# A nanobody against a DHHA1 domain-containing protein

The target is a DHHA1 domain-containing protein from Mesangiospermae, possibly a single domain of it.

Target sequence: MQKAVKVATEMADTAIADGKAFCISPIDVGLDPAAAREAVVKVMEKKGLPIMVFSKDAVTNKAVVYAGVPVNGDTSKGLEVSEWLTAALGPIKGRCGKGKGGLAQGQGTHATHMKEAMDIATEFASMKLR

Starting nanobody, numbered sequentially along the chain: QVQLQESGGGVVGPGGSLRLACAFSGRTDDIQLVAWFRQTPGEERDFVAAIDWKEDATSYGDFVEGRFTITRDNAKNTVNLQMNFLKPEDTADYYCAAIVLEDDGFVSLYWGQGTQVTVSS

Predicted structure:
Amino acid sequence: MQKAVKVATEMADTAIADGKAFCISPIDVGLDPAAAREAVVKVMEKKGLPIMVFSKDAVTNKAVVYAGVPVNGDTSKGLEVSEWLTAALGPIKGRCGKGKGGLAQGQGTHATHMKEAMDIATEFASMKLR
Amino acid sequence: QVQLQESGGGVVGPGGSLRLACAFSGRTDDIQLVAWFRQTPGEERDFVAAIDWKEDATSYGDFVEGRFTITRDNAKNTVNLQMNFLKPEDTADYYCAAIVLEDDGFVSLYWGQGTQVTVSS
């Protein structure tokens, strides 16, 4: 849990240095949605930018995805968290839980396609945050 | 169910142009996003371009460098990729893909079969 927050924070710092208004980060918390949520919430608190984290279990071929969009930030204008997560879940054939308070989560069963999911997540945020 | 069919691939010289089309049939109302990817043998698929199904928002991979334009024609149920100033490194199989929110709440990605683009002197 603490290691996942550190990894996600470092990825967010890299995204900011690269001029991105959002962060996409793989993390290693297996299928634990509470640990994924903590990473998202902590990074939003510290850095104030939208973030989506992905964690997979290669044995079961499943992934957990957790997304957050700051509800009060100018950098979040045009990006809605449930739409963002829905786009990202396509490649892993996922189901999105209800978004609430700028947070949403989902789980997919085709984790071998997590790269395509992360690419779609990146490009969706890029098109919405222009 | 959504079916996708690409067309417009072919052989062209460096600096030339091609226009790819992706035609959609079946239930298209639930499409959220359409994207083009490309792949060379032995490599992972690279993102090329995406367009929102209902809005005109677009995104392009960095290598596109302003040379390609993605457009949507909802009356014809097509998405097109205009490719200009083609380079040998653009040689690849080009695939369209659609992100669909299914009736049961699952999200799926549907792929076309691909169309080959070859840029050679």

Nothing was tested at the bench, so all structures and effects on binding described here are computed predictions.

## The helical face around target Met127

The first variant changed the binder's Leu33 to Gln and Ile99 to Val, and was predicted to bind much more weakly than the starting design. Leu33, in CDR1, had rested on target Ile120 and Met127, and Ile99, in CDR3, on target Gly90. The variant could not be placed reliably, though a polar glutamine plausibly suited that hydrophobic patch poorly.

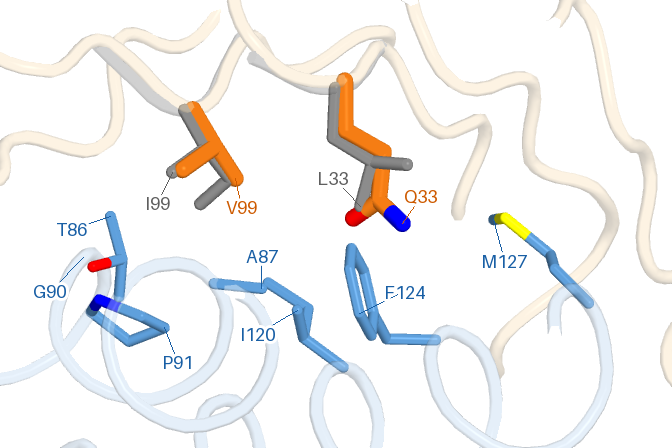
Leu33 to Gln and Ile99 to Val, with old side chains gray, new ones orange and target residues, including Gly90, Ile120 and Met127, blue. Dashes in these pictures mark polar contacts in a single prediction; the discussion ignores those that don't recur across predictions.

In CDR2, Ala50 to Tyr with Ser59 to Ala was predicted to be strongly deleterious. Ala50 had only grazed target Met127, whereas Ser59 had hydrogen-bonded to target Glu123. No dependable model of the complex emerged; either the added ring or the missing hydroxyl could have been responsible.

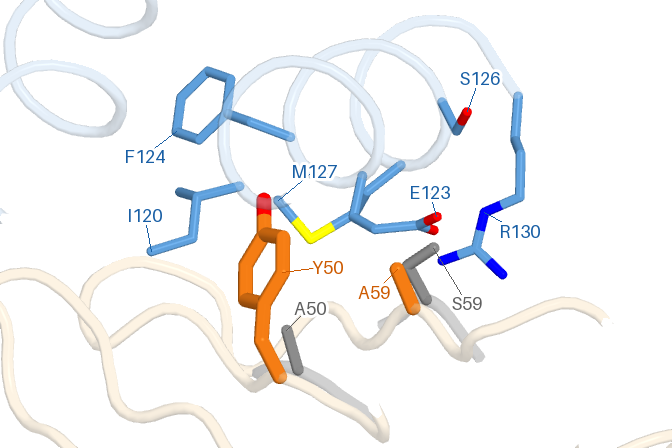
Ala50 to Tyr and Ser59 to Ala near target Glu123 and Met127.

Ala50 to Glu, paired with Ser108 to Trp in CDR3, was also predicted to bind far more weakly, so the starting design remained the running best. Ser108 had lightly touched target Gly90 and Lys93. The binding geometry was again uncertain, but a second enlargement at position 50 suggested that room there might be limited.

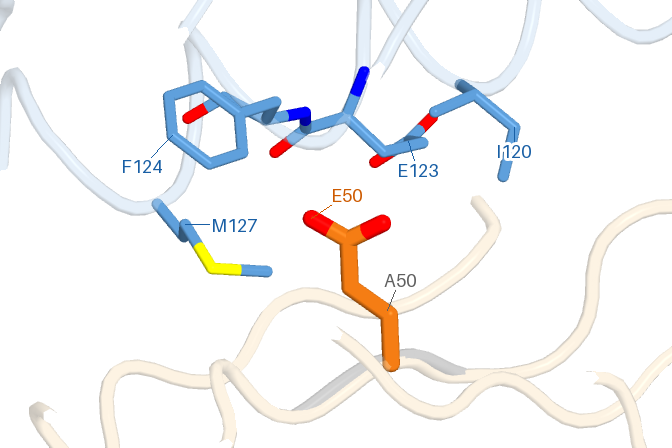
Ala50 to Glu near target Glu123 and Met127, with the variant laid onto the earlier design's pose.

## CDR1, CDR3 and the target's strand edge

Gln32 to Asn and Phe106 to Asn were together predicted to be neutral, and were not kept. Gln32 had scarcely reached target Thr86, while Asn32 lay against Thr86 and Ala87 and hydrogen-bonded to the backbone of target Glu83. Asn106 replaced the ring's packing on target Arg95 with a hydrogen bond. The binder's Gly105 gained a backbone bond to target Cys96, but its framework lost hold of target Lys115, so gains and losses may have cancelled.

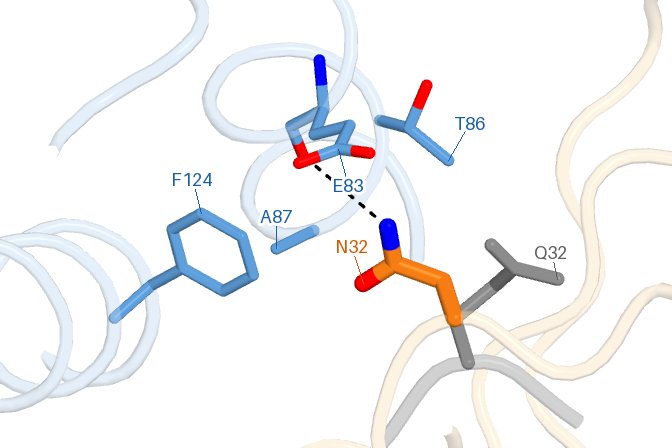
Gln32 to Asn beside target Glu83, Thr86 and Ala87.

With Phe106 to Leu and Val107 to Tyr, the nanobody was predicted to bind much more weakly. Val107 had nestled against target Thr86, Leu89 and Gly90 while its backbone paired with Gly94 in a target strand. The variant had no trustworthy pose, and tyrosine may simply have been too large for that niche.

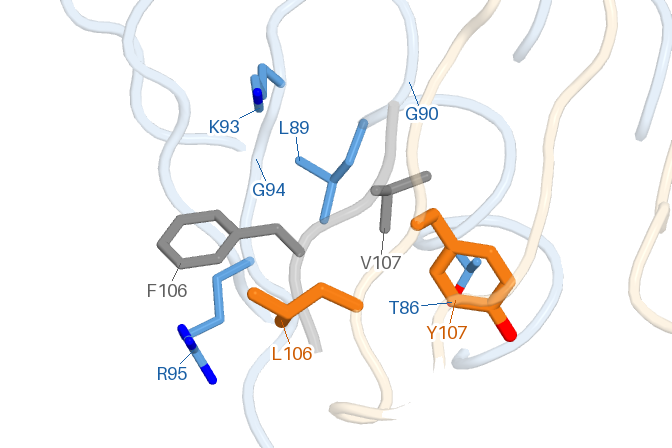
Phe106 to Leu and Val107 to Tyr near target Thr86, Leu89 and Arg95, with the variant laid onto the earlier design's pose.

Val107 to Ile with Leu109 to Gln was predicted to be highly deleterious too. Leu109 had covered target Gly90 and Pro91 and made a backbone hydrogen bond to Gly90. The new contacts could not be established, leaving both extra bulk at 107 and polarity at 109 as possible causes.

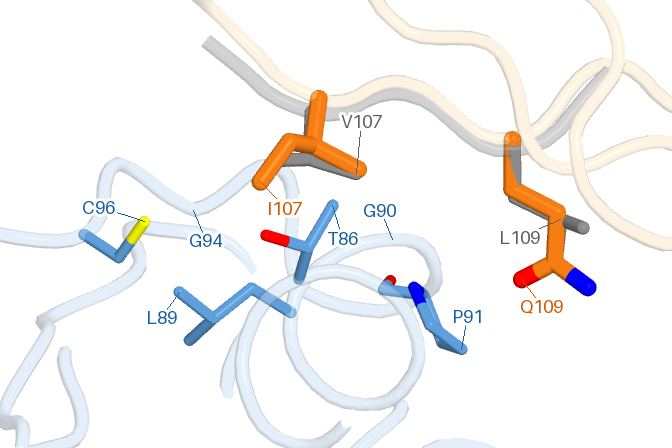
Val107 to Ile and Leu109 to Gln near target Leu89, Gly90 and Pro91.

The variant combining Leu33 to Phe with Ala57 to Gly in CDR2 was predicted to bind far more weakly. Phe33 kept leucine's contacts with target Ile120 and Met127 and added Phe124, while Gly57 gave up most of alanine's contact with Met127. The ring may have crowded the patch, or glycine may have loosened the loop.

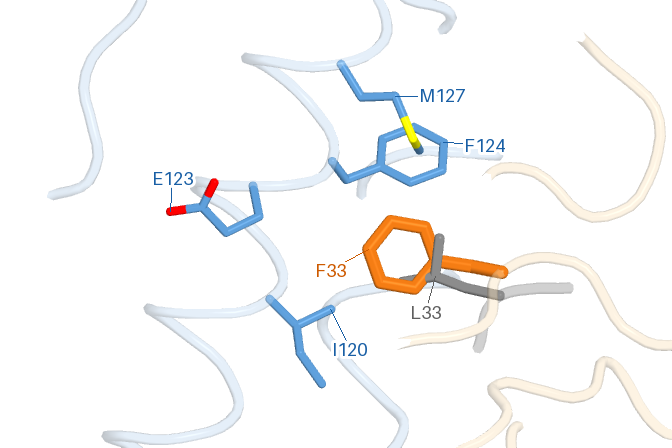
Leu33 to Phe against target Ile120, Phe124 and Met127.

Phe106 to Trp with Val107 to Tyr was predicted to be strongly deleterious, and the starting design still stood. The nanobody adopted a different pose, with Trp106 along target Arg95, Cys96 and Gly97. Tyr107 left target Leu89 and Gly90, reached Ser82, Gly97 and Lys98, and switched its backbone pairing from Gly94 to Cys96. This shift along the strand suggested that the rings did not fit the original arrangement.

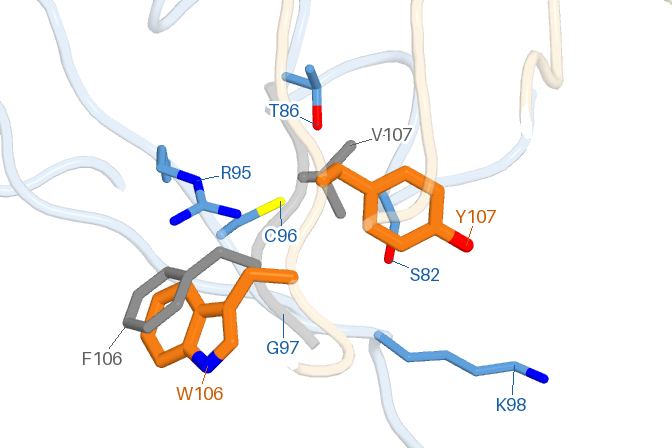
Phe106 to Trp and Val107 to Tyr near target Arg95, Cys96 and Lys98, with the old binder laid onto the new pose.

Ile99 to Val with Val107 to Ala was predicted to bind more tightly, and became the running best. Val99 met target Ala87 and Ile120 instead of Gly90. Ala107 touched less than valine had, but retained target Leu89 and the backbone pairing with Gly94. Elsewhere, the binder's Lys54 gained a salt bridge to target Glu83, and its Trp111 reached target Glu116. Smaller side chains may have let CDR3 settle closer. The presence of Val99 here also cast suspicion on Gln33 in the first variant.

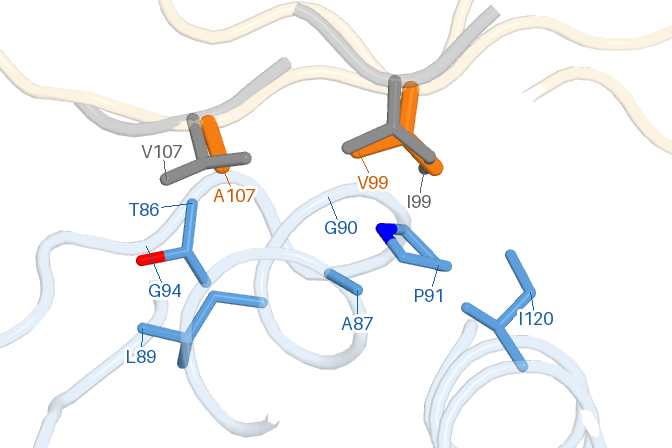
Ile99 to Val and Val107 to Ala near target Ala87, Leu89, Gly94 and Ile120.

On this new background, Ile51 to Tyr with Leu101 to Ile was predicted to bind much more weakly. Position 51 in CDR2 only brushed target Met127 before and after, and position 101 in CDR3 went from grazing target Thr86 to lying against it. These contacts did not explain the drop.

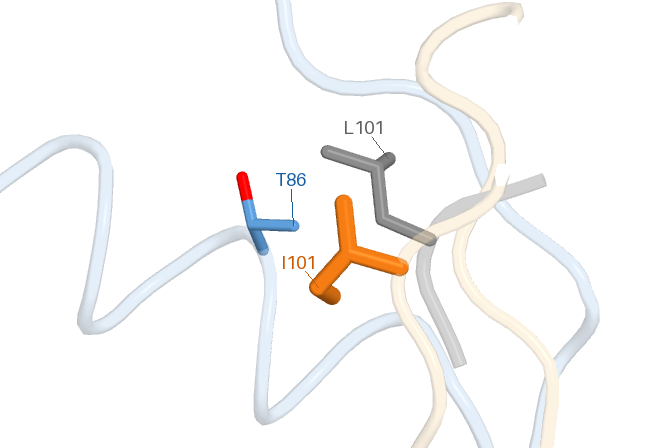
Leu101 to Ile beside target Thr86.

## CDR2 and the target's C-terminal end

Asp52 to Leu with Glu55 to Asp was predicted to be beneficial, and both mutations joined the running best. Both original acids had formed salt bridges with target Lys128, and Asp52 had also touched target Met127. Leu52 lay against target Phe124, Met127 and Lys128, while the shorter Asp55 preserved its bridge. One acid was apparently enough for the lysine, leaving position 52 free to cover a largely hydrophobic surface.

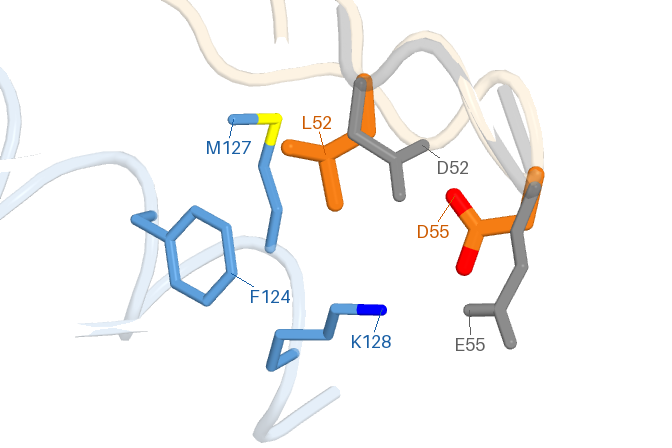
Asp52 to Leu and Glu55 to Asp beside target Phe124, Met127 and Lys128.

The variant carrying Thr58 to Met and Glu102 to Trp was predicted to bind more weakly. Position 58 kept its hydrogen bond to target Arg130, which used the backbone. Glu102 had skimmed target Lys93, and Trp102 found no stable partner. Although the binder's Asp104 gained a salt bridge to target Arg95, its Phe106 slid from target Gly94 and Arg95 to Lys93, and its Ala107 lost target Thr86. Disturbed CDR3 packing was a possible cause.

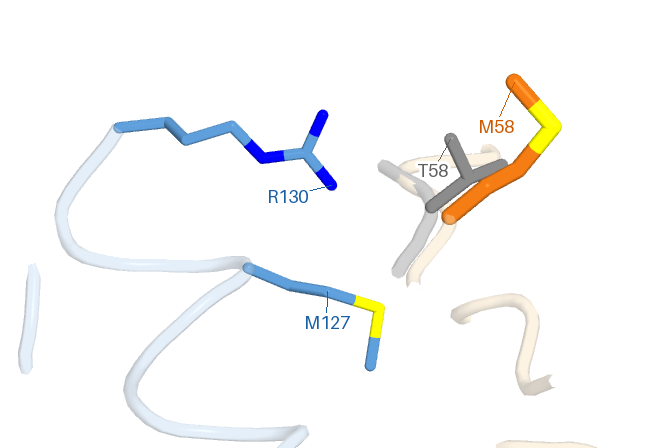
Thr58 to Met near target Met127 and Arg130.

Leu52 to Arg with Ser108 to Lys was predicted to be strongly deleterious. Arg52 touched the same target residues as leucine but brought a positive charge close to target Lys128. Ser108 had by now formed a hydrogen bond with target Lys93, which Lys108 lost, merely brushing target Gly90. Repulsion and the missing bond could both have contributed.

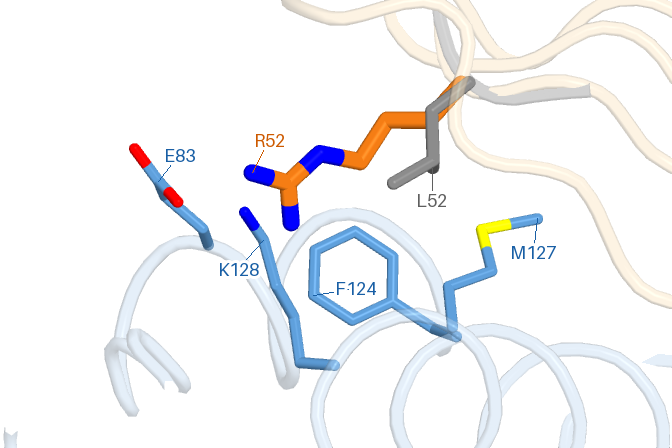
Leu52 to Arg beside target Phe124, Met127 and Lys128.

A much weaker interaction was also predicted for Leu52 to Trp with Ser59 to Ile, leaving the running best unchanged. No convincing placement was found. Tryptophan may have overfilled leucine's site by target Phe124, and isoleucine lacked the hydroxyl that Ser59 had offered target Glu123.

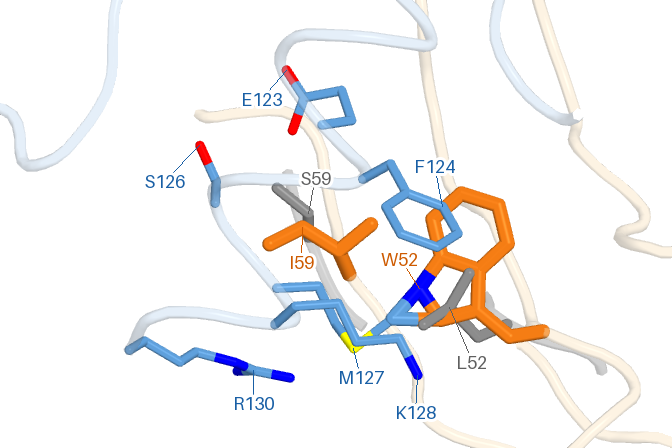
Leu52 to Trp and Ser59 to Ile near target Glu123, Phe124 and Met127.

## The CDR3 and CDR2 flanks

Asp104 to Tyr with Ala107 to Leu was predicted to bind far more weakly. The backbone of Asp104 had hydrogen-bonded to target Arg95, which Tyr104 hardly touched. Leu107 kept alanine's contacts with target Thr86, Leu89 and Gly94, but the binder's Val99 lost target Ala87 and its Phe106 lost target Gly94. The larger residues may have nudged the loop away.

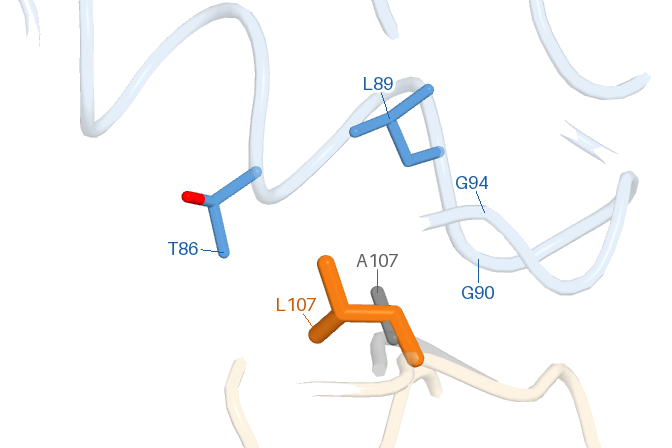
Ala107 to Leu beside target Thr86, Leu89 and Gly94.

Ser59 to Leu with Ala107 to Ser was predicted to be highly deleterious. Leu59 still lay against target Glu123 and Met127 but lost the hydrogen bond to Glu123. Ser107 retained alanine's contacts and added hydrogen bonds to the backbone of target Thr86 and Gly90. Every replacement of Ser59 so far had accompanied a steep predicted decline, which implicated its hydroxyl, though a cost of burying polar Ser107 could not be excluded.

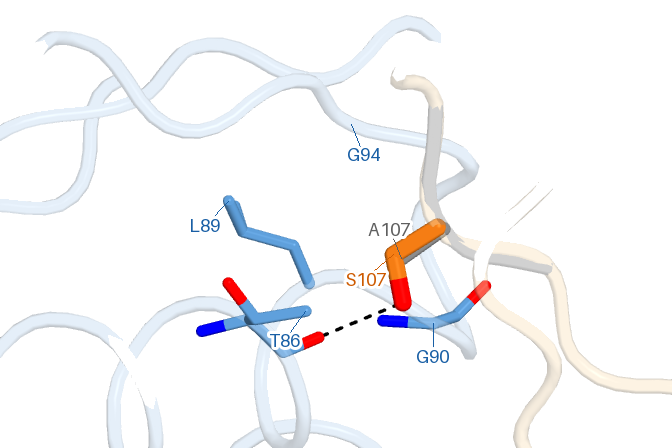
Ala107 to Ser beside target Thr86, Leu89, Gly90 and Gly94.

Ala57 to Glu with Leu109 to Met was predicted to bind more tightly, and this variant took over as the running best. Glu57 kept alanine's contact with target Met127 and added a salt bridge to target Arg130. Met109 preserved the backbone bond to target Gly90 and the packing on Pro91, and also reached target Ile120, as the binder's Leu33 now did again. Charge pairing, fuller hydrophobic cover or both could account for the gain.

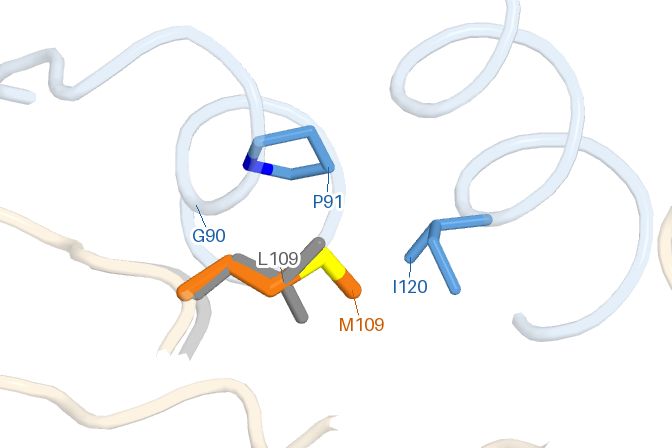
Leu109 to Met against target Gly90, Pro91 and Ile120.

Glu57 to Ile with Thr58 to Asp was predicted to be neutral, and was not carried forward. Ile57 lay against target Met127 and Arg130 without a salt bridge, and Asp58 lost threonine's backbone bond to Arg130, only grazing Met127. Packing may have compensated, so those polar contacts did not appear essential.

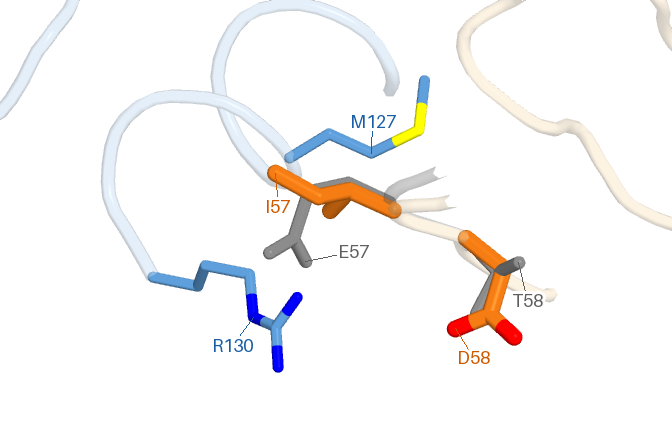
Glu57 to Ile and Thr58 to Asp near target Met127 and Arg130.

## The whole interface

The overall best design carried Asp52 to Leu, Glu55 to Asp, Ala57 to Glu, Ile99 to Val, Val107 to Ala and Leu109 to Met. It was predicted to bind much more tightly than the starting nanobody, with a confidently modelled interface.

Final sequence: QVQLQESGGGVVGPGGSLRLACAFSGRTDDIQLVAWFRQTPGEERDFVAAILWKDDETSYGDFVEGRFTITRDNAKNTVNLQMNFLKPEDTADYYCAAVVLEDDGFASMYWGQGTQVTVSS

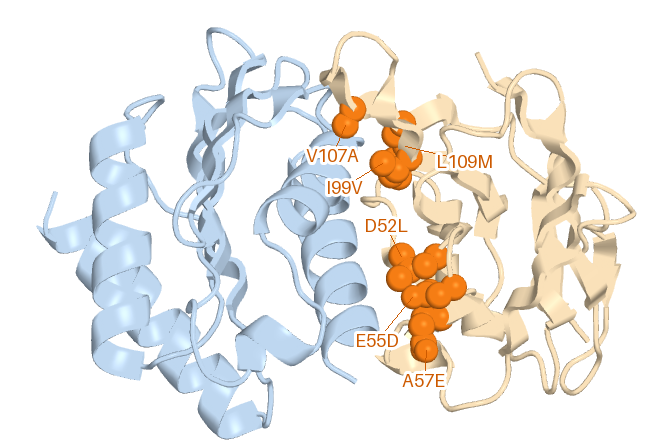
The final complex, with the target pale blue, the binder pale orange and side chains that differ from the start as orange spheres.

Because mutations came in pairs, the preference at any one position remained an inference. Along the target helix bearing Ile120, Phe124 and Met127, the predictions favored moderately sized hydrophobic residues, namely the binder's Leu33, Leu52 and Met109, with a small Ala50 and a Ser59 that could hydrogen-bond to target Glu123. They favored an acid at 55 for target Lys128, and either glutamate or isoleucine at 57 beside target Arg130. The binder's unchanged Phe37, Phe47 and Trp111 covered the helix from target Glu116 to Glu123.

In CDR3, the predictions favored compact Val99 and Ala107, with the backbones of 107 and 109 bonded to target Gly94 and Gly90, and Ser108 bonded to target Lys93. They disfavored variants with anything larger than valine at 107, enlarged residues at 50 or 108, glutamine at 33 or 109, rings at 33 or 52, a positive charge beside target Lys128, or no hydroxyl at 59.